A tryptophan on a helix of the anti-sigma-factor antagonist from Thermincola potens was the most distinctive residue of this site. Around it lay helical leucine, isoleucine and valine side chains, a loop glycine, a glutamine and an acidic patch. The binder was a nanobody of 115 residues. All structures and changes in binding described here came from computation, and none was observed in an experiment.

The target sequence, possibly one domain of the protein, was: MCMLQINRAETGETVQISLSGDLDISSVNIFRRCTDDLCSDAREIHFDLSGLEFIDSTGVGALAEMVDLLEGKGYKVKFTNITDDIYEILEIIGLPQWLGEEKFYRQNE

The starting nanobody was: QVQLVESGGALVQPGGSLRLSCAASGFTLSGSVVRWYRQAPGKEREWVAGMMFILDYTSYEDSVKGRFTISRDDARNTVYLQMNSLKPEDTAVYYCNVVRLREYWGQGTQVTVSS

This is the structural model for those sequences.
Amino acid sequence: MCMLQINRAETGETVQISLSGDLDISSVNIFRRCTDDLCSDAREIHFDLSGLEFIDSTGVGALAEMVDLLEGKGYKVKFTNITDDIYEILEIIGLPQWLGEEKFYRQNE
Amino acid sequence: QVQLVESGGALVQPGGSLRLSCAASGFTLSGSVVRWYRQAPGKEREWVAGMMFILDYTSYEDSVKGRFTISRDDARNTVYLQMNSLKPEDTAVYYCNVVRLREYWGQGTQVTVSS
């Protein structure tokens, strides 16, 4: 199991949050803190999932909760560079149908 | 053929309770996203509550939080909306919406809250 790693980069009003490794019950608490201390200038949060190797139902639930939280604070949220394997898991669980498919950008856009 | 049938709408006094049902036939609700919407006379349809079945994840519109609860009965292939502490502004036709492979809507059930 790869430990979840999170890298954050801010460009203008956009915060890029890159996930690498596994997002599951053992790592969701690391993920939940990834938007702590956001700059007051931030308007958009982009989660880059290109490095995400595994996600389980707990991880998908954490993504849903994070979007609800961020949108409740007025941020626009997107998920980018989603591999086919990860997207299939998200689609089976229903996350794009729940949050809106327009938030989800697969690799090779 | 796929059918969604809402039921349980009634006339009730303020402060009362109702439980709405959305029964599916022609497919199982497991793996779906289910939502309740409502539409009051002269207003646009608005989202009320929803559930992602696989995660058992629920969410509610702010004005109904703490009063309404969405739940499921997998054996009956049915989703419920328990509505407590009803107010006149809850008066509307309530619709069940299900997304699996396709999007389906029920015909609606009327809820009227009036003294």
């Amino acid at each position: 199991m790869c430990m979840l790693q999170i890298n954050r980069a801010e460009t203008g009003e956009t915060v890029q949050i890159s996930l690498s490794g596994d997002l599951d019950i053992s790592s969701v608490n690391i993920f939940r803190r990834c938007t702590d201390d956001l700059c007051s200038d931030a308007r958009e949060i982009h989660f880059d999932l290109s490095g995400l190797e595994f996600i389980d139902s707990t991880g998908v639930g954490a993504l849903a909760e994070m979007v609800d939280l961020l949108e409740g604070k007025g941020y626009k949220v997107k998920f980018t560079n989603i591999t086919d394997d990860i997207y299939e898991i998200l689609e089976i669980i229903g996350l794009p149908q729940w949050l809106g498919e327009e938030k989800f950008y697969r690799q090779n856009e | 053929q796929v059918q969604l049938v809402e039921s349980g709408g009634a006339l009730v006094q303020p402060g009362g309770s109702l439980r709405l049902s959305c029964a599916a036939s022609g497919f199982t609700l497991s793996g779906s996203v289910v939502r309740w919407y409502r539409q009051a006379p002269g207003k646009e349809r608005e989202w009320v509550a929803g559930m992602m079945f696989i995660l058992d994840y629920t969410s509610y519109e702010d004005s109904v939080k703490g009063r309404f609860t969405i739940s499921r009965d997998d054996a009956r292939n049915t989703v419920y909306l328990q509505m407590n502490s009803l107010k006149p502004e809850d008066t509307a036709v309530y619709y069940c919406n299900v997304v699996r492979l396709r999007e389906y809507w029920g015909q609606g059930t009327q809820v009227t809250v009036s003294s």

Residues are numbered sequentially along each chain, not by an antibody scheme. In the starting model, the nanobody's CDR2 made most of the contacts. Its Met52 lay against the target's Leu95 and Trp98, its Ile54 against Ile92 and Ile93, and its Leu55 against Ser57, Val60 and Ile93. Its Tyr57 touched the target's Ala64, Glu65 and Trp98 and hydrogen-bonded to Asp68, while its Ser59 also met Trp98. From CDR1, Val33 rested on the target's Gly94, Gln97 and Trp98, and Arg35 hydrogen-bonded to the Gln97 backbone. Val99 in CDR3 also touched that glutamine. Each trial mutated the best nanobody so far, called the parent sequence, and was compared with it.

Trial 1 combined Gly50Ile, Met52Phe and Ile54Phe in CDR2, and the variant was predicted to bind worse. Gly50 had only grazed the target's Trp98, while Met52 and Ile54 had covered the hydrophobic stretch from the target's Ile92 to Trp98. The variant could not be placed with confidence. Rigid rings may have fitted this surface less well than aliphatic chains, but no one mutation could be blamed.

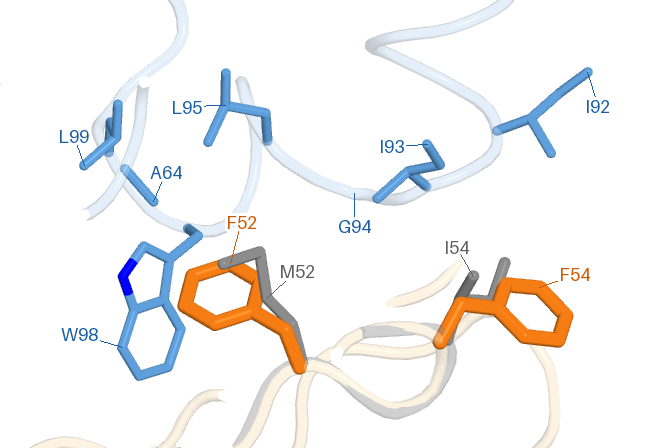
Met52Phe and Ile54Phe laid onto the parent's pose near the target's Ile92, Ile93, Leu95 and Trp98, with old side chains gray, new ones orange and target residues blue. In every panel, a dashed line is a polar contact in that particular model; some don't hold up in repeat predictions, and the text doesn't count them.

In trial 2, Val34Leu, Arg35Lys and Ile54Leu together were expected to help. Lys35 kept arginine's hydrogen bond to the backbone of the target's Gln97, added one to the Trp98 backbone and lay against the tryptophan. Leu34 remained peripheral, and Leu54 covered the same target isoleucines as before. Lysine's slim chain and compact amine offered the likeliest explanation, though it was not tested alone. All three mutations entered the parent sequence.

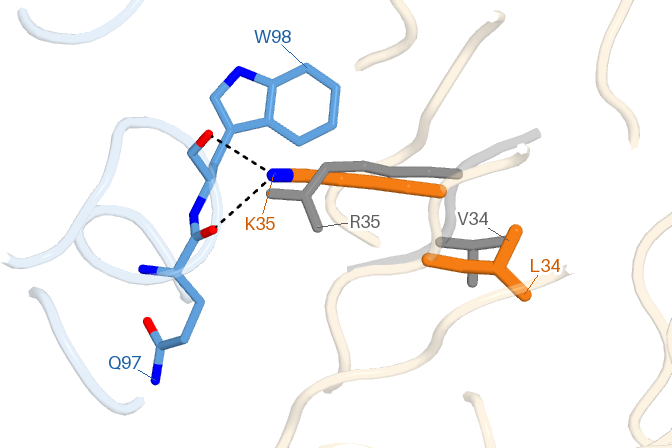
Arg35Lys and Val34Leu beside the target's Gln97 and Trp98.

Trial 3 introduced Val33Gln, Lys35Met and Leu54Trp, with much worse predicted binding. No reliable pose emerged. Methionine could not donate lysine's hydrogen bonds to the target backbone, glutamine put a longer, polar chain where valine had met the target's Gly94, and tryptophan brought great bulk to the target's Ile92 and Ile93. Any of these could have been responsible.

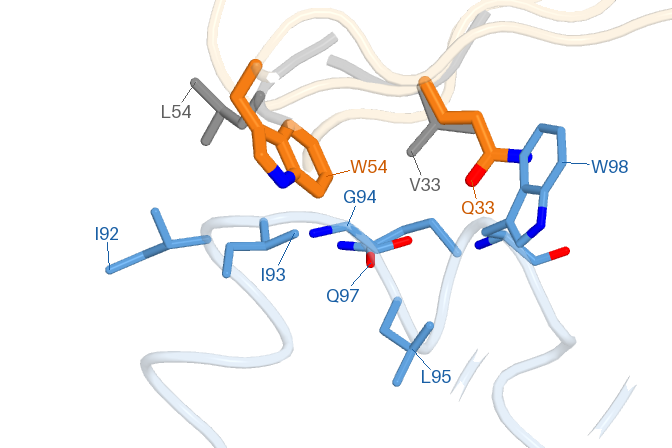
Val33Gln and Leu54Trp overlaid on the parent's pose, with the target's Ile92, Ile93, Gly94, Gln97 and Trp98.

Lys35Arg, Gly50Trp and Leu55Phe, in trial 4, were expected to hurt badly. Lys35 and Gly50 had both bordered the target's Trp98, and Leu55 had nestled against the target's Ser57, Val60 and Ile93. Every replacement was larger, so crowding was a plausible cause, but the model gave no dependable complex in which to check.

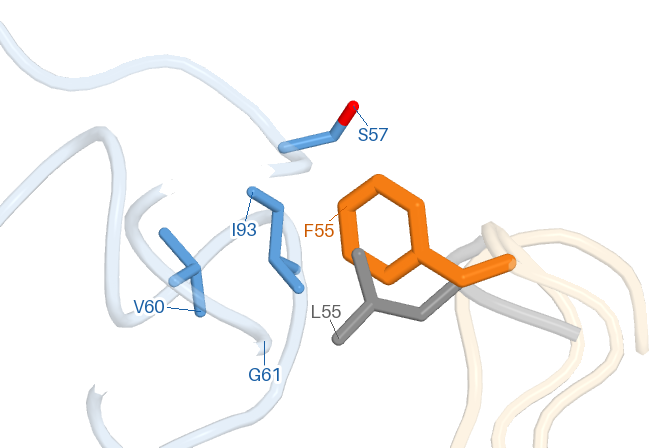
Leu55Phe superimposed on the parent's pose among the target's Ser57, Val60, Gly61 and Ile93.

Trial 5 paired Gly50Met with Arg100Gly in CDR3, and the pair was predicted to bind far worse. The original residues had only brushed the target, at Trp98 and Gln97 respectively, yet the variant's placement became uncertain. Lost contacts therefore explained little. Exchanging glycines may instead have altered how the nanobody's loops were held.

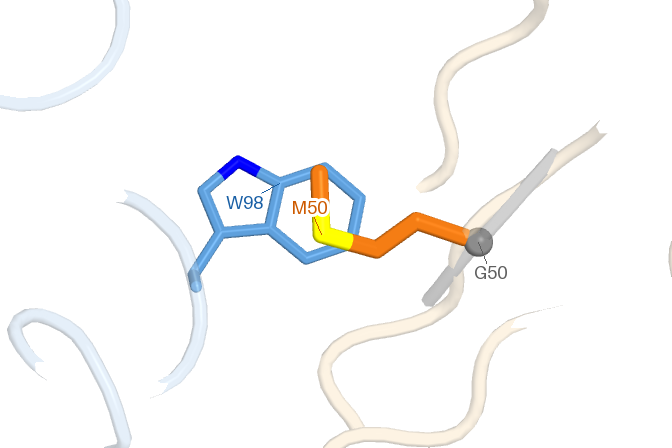
Gly50Met laid onto the parent's pose next to the target's Trp98.

For trial 6, the mutations were Leu34Phe, Tyr57Arg and Ser59Ala, and they were expected to hurt. Arg57 and Ala59 still touched the target's Trp98, but the arginine did not replace tyrosine's hydrogen bond to the target's Asp68, despite its complementary charge. Phe34 made no consistent contact, and the nanobody's Lys35 lost both its packing and its backbone bond at Trp98. Either loss could have mattered.

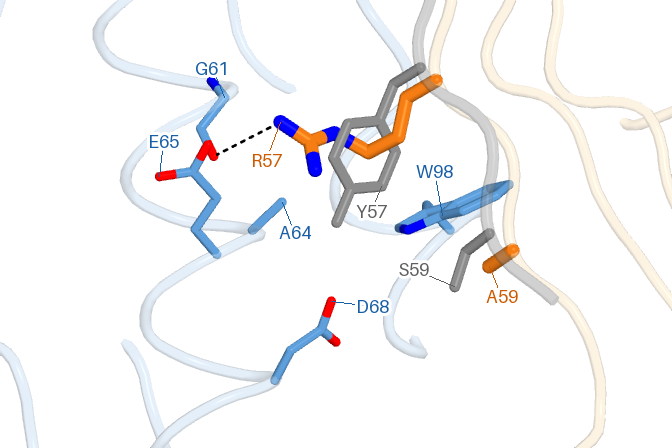
Tyr57Arg and Ser59Ala with the target's Ala64, Glu65, Asp68 and Trp98.

With Leu34Ile and Tyr57Phe, trial 7 gave a variant predicted to bind worse. Position 34 stayed at the fringe. Phe57 lay against the target's Ala64, Glu65 and Trp98, but had no hydroxyl to offer Asp68. This suggested that tyrosine's hydrogen bond was valuable beyond the packing of its ring, although Ile34 may have contributed.

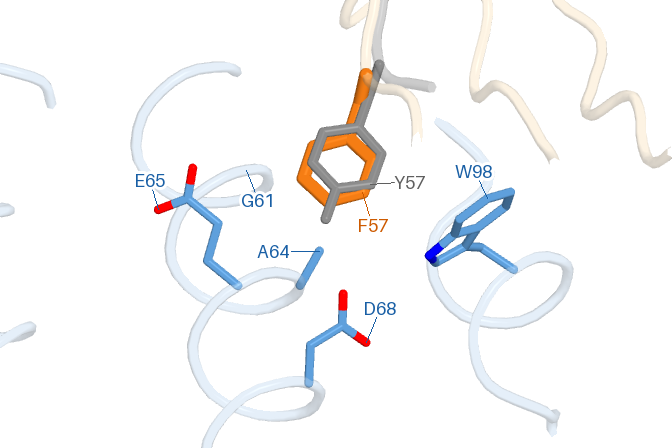
Tyr57Phe near the target's Ala64, Glu65, Asp68 and Trp98.

Trial 8 tested Met52His alone, and it was expected to hurt severely. Methionine had lain against the target's Leu95 and Trp98, whereas with histidine no convincing pose was found. Here the effect belonged to a single mutation. A flexible, nonpolar chain probably suited this hydrophobic spot better than a rigid ring whose nitrogens needed polar partners.

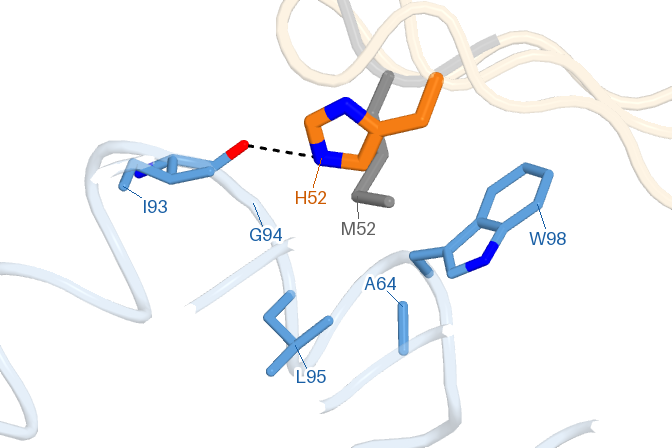
Met52His beside the target's Ile93, Gly94, Leu95 and Trp98.

Trial 9 brought Leu54Ile and Ser59Arg, which were predicted to improve binding. The restored Ile54 touched the target's Ile92 and Ile93 just as leucine had. Arg59 retained serine's contact with the target's Trp98 and added a salt bridge to Asp68. Its length apparently let it lie along the tryptophan and still reach the acidic patch, making it the more probable source of the gain. Both mutations were carried forward.

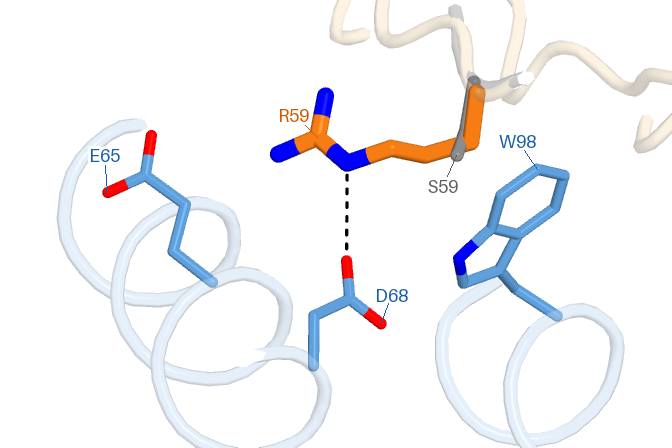
Ser59Arg with the target's Glu65, Asp68 and Trp98.

In trial 10, Val33Gly and Arg59Ala led to far worse predicted binding. Gly33 gave up valine's hold on the target's Gly94, Gln97 and Trp98, while Ala59 had no salt bridge and scarcely reached Trp98. The nanobody's Ile54 also left the target's Ile92, and its Tyr57 left Glu65. A new contact between its Val99 and the tryptophan evidently did not compensate for shortening both side chains.

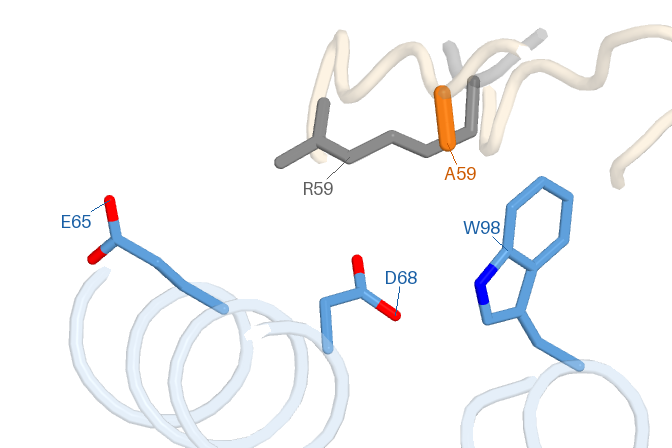
Arg59Ala near the target's Glu65, Asp68 and Trp98.

Gly50Gln and Val99Pro, in trial 11, were expected to make little difference. Gln50 lay against the target's Trp98 and hydrogen-bonded to its backbone, while the nanobody's Lys35 lost those same interactions and bonded to the Gln97 backbone instead. Pro99 touched Gln97 as valine had. In CDR2, Met52 gained the target's Ile93 and Gly94 as Ile54 lost Ile92. Gains and losses seemed to cancel, and the parent sequence was retained, but position 50 had accommodated a sizeable side chain.

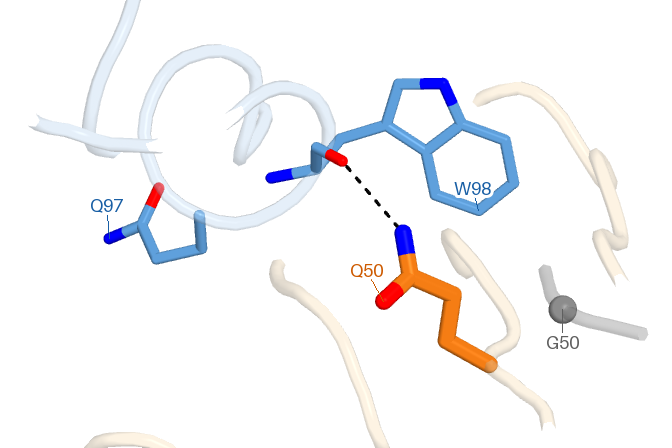
Gly50Gln beside the target's Gln97 and Trp98.

Trial 12 combined Val33Gly, Lys35Arg and Met52His, and this variant was predicted to bind much worse. All three original residues had touched the target's Trp98, and without them the pose was unresolved. Met52His had been very damaging alone, so the result said little about the other two.

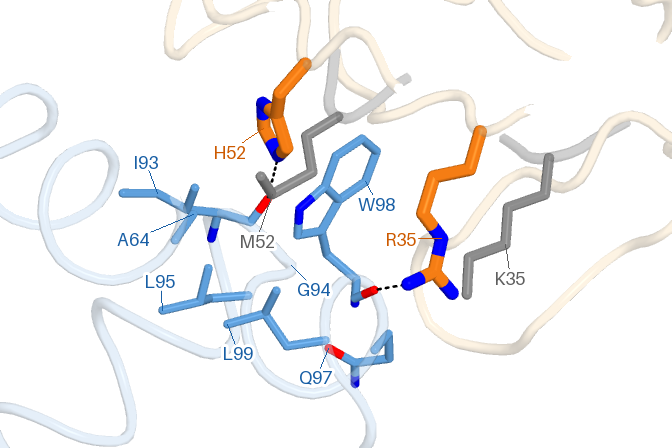
Met52His and Lys35Arg with the target's Gly94, Leu95, Gln97 and Trp98.

In trial 13, the conservative pair Val33Ile and Lys35Arg was expected to hurt greatly. Ile33 kept valine's contacts, but Arg35 bonded to the backbone of the target's Gln97 and lost lysine's bond and packing at Trp98. The nanobody's Met52 and Ile54 shifted as in trial 11. That trial had been neutral, perhaps because Gln50 took over at the tryptophan backbone, and here nothing did. The extra bulk of Ile33 could also have played a part.

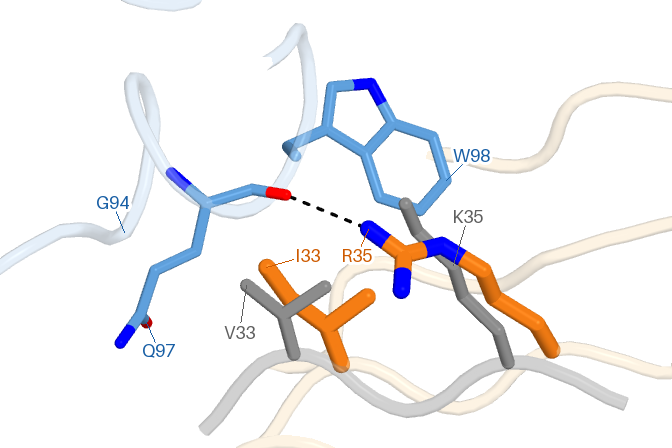
Val33Ile and Lys35Arg against the target's Gly94, Gln97 and Trp98.

Trial 14 made the single mutation Arg100Lys, which was expected to help. Both side chains were positively charged and only skimmed the target's Gln97, so the contacts did not explain the gain. Lys100 became part of the parent sequence.

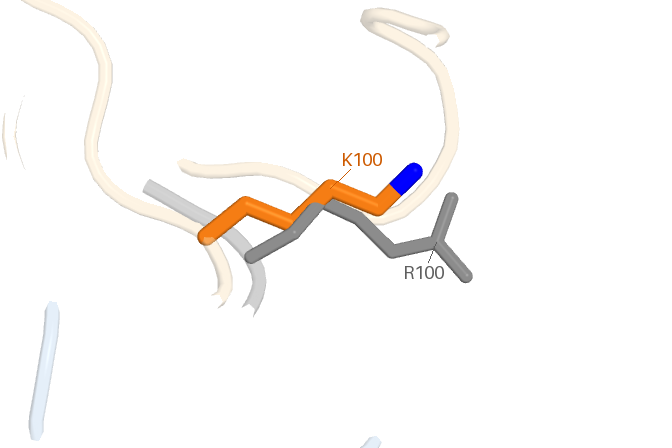
Arg100Lys, with no target residue close enough to be drawn.

Lys35Arg, Met52Asn and Val99Ile made up trial 15, and predicted binding was far worse. Lys35 and Met52 had been against the target's Trp98, and Val99 against Gln97, but the variant had no trustworthy pose. Asparagine, like histidine, put a polar group in methionine's hydrophobic place, though its effect could not be separated from the others.

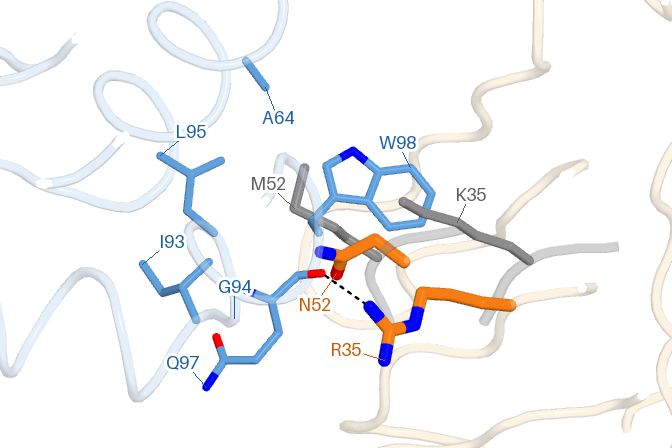
Met52Asn and Lys35Arg near the target's Gly94, Leu95, Gln97 and Trp98.

Trial 16 applied Val33Gly, Lys35Arg and Met52His to the parent sequence that now carried Lys100, and they were again expected to hurt badly. No confident placement was obtained. The improvement in CDR3 apparently could not offset the disruption around the target's Trp98.

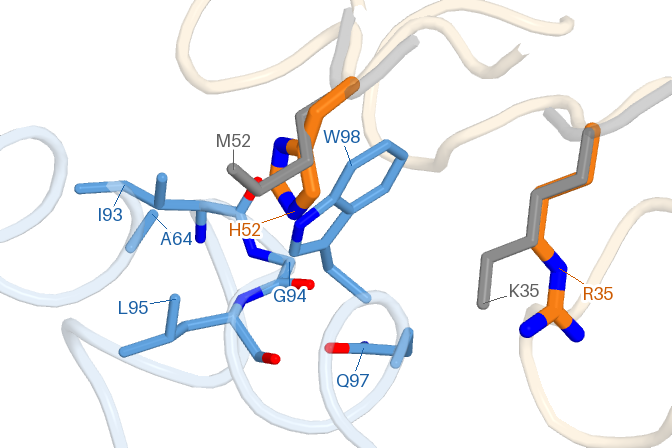
Met52His and Lys35Arg overlaid on the parent's pose, with the target's Gly94, Leu95, Gln97 and Trp98.

After Met51Ile and Tyr57Lys in trial 17, the nanobody was predicted to bind much worse. Position 51 stayed marginal. Lys57 formed a salt bridge with the target's Glu65, but gave up tyrosine's packing on Ala64, Glu65 and Trp98 and its hydrogen bond to Asp68. The nanobody's Lys35 also moved from the target's Trp98 to the Gln97 backbone, and Met52 and Ile54 shifted as before. A charge pair seemed a poor exchange for the aromatic ring and its hydroxyl.

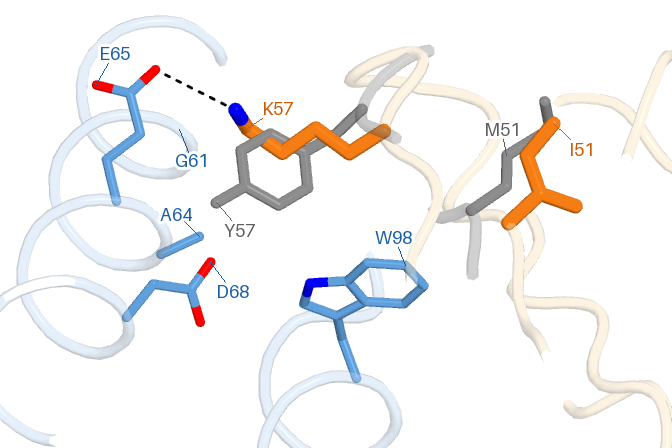
Tyr57Lys and Met51Ile with the target's Ala64, Glu65, Asp68 and Trp98.

Trial 18 introduced Lys35Arg, Tyr57Met and Arg59Ser, which were expected to hurt considerably. Arg35 again bonded to the target's Gln97 in place of Trp98, and Met57 kept only the contact with the target's Ala64. Ser59 still touched Trp98 but lost arginine's salt bridge, which in this parent was to the target's Glu65. The shift of the nanobody's Met52 and Ile54 recurred. Losing the polar links to the acidic patch probably compounded the loss at the tryptophan.

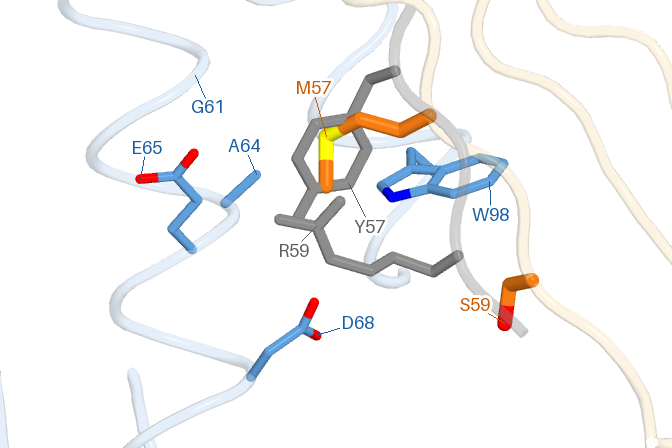
Tyr57Met and Arg59Ser beside the target's Ala64, Glu65, Asp68 and Trp98.

The best design overall came from trial 14 and differed from the start by Val34Leu, Arg35Lys, Ser59Arg and Arg100Lys. It was predicted to bind far better than the starting nanobody, with moderate confidence in the modelled interface.

Its sequence was: QVQLVESGGALVQPGGSLRLSCAASGFTLSGSVLKWYRQAPGKEREWVAGMMFILDYTRYEDSVKGRFTISRDDARNTVYLQMNSLKPEDTAVYYCNVVKLREYWGQGTQVTVSS

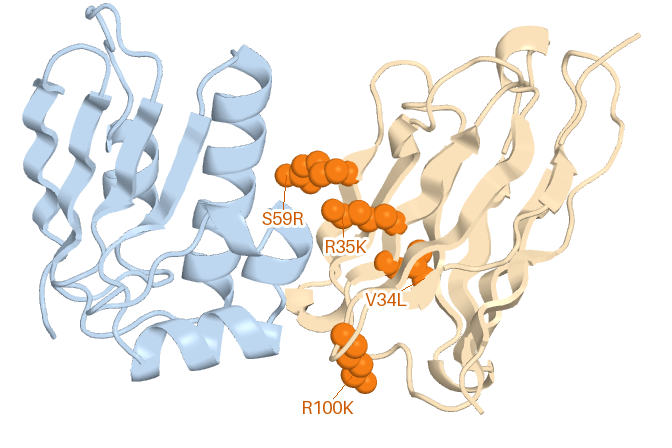
The whole final complex, with the target pale blue, the binder pale orange and side chains that differ from the start as orange spheres.

The predictions favored a binder that surrounded the target's Trp98, using a small hydrophobic valine at position 33, a lysine at 35 that reached the tryptophan's backbone, and a flexible, nonpolar methionine at 52. For the target's acidic patch, they favored tyrosine at binder position 57, supplying both a ring and a hydrogen bond to Asp68, and arginine at 59, pairing with Glu65 or Asp68. Binder Ile54 or Leu54, with Leu55, covered the target's nearby isoleucines, and Val99 met its Gln97. Lysine was preferred to arginine at binder position 100, for no evident structural reason.

The clearest thing to avoid in the binder was histidine at 52. Predicted binding also fell whenever Val33, Lys35 or Tyr57 was replaced, Arg59 was shortened, an aromatic ring was placed at 54 or 55, or a large hydrophobic residue was placed at 50, although those mutations were only ever tested in combination with others.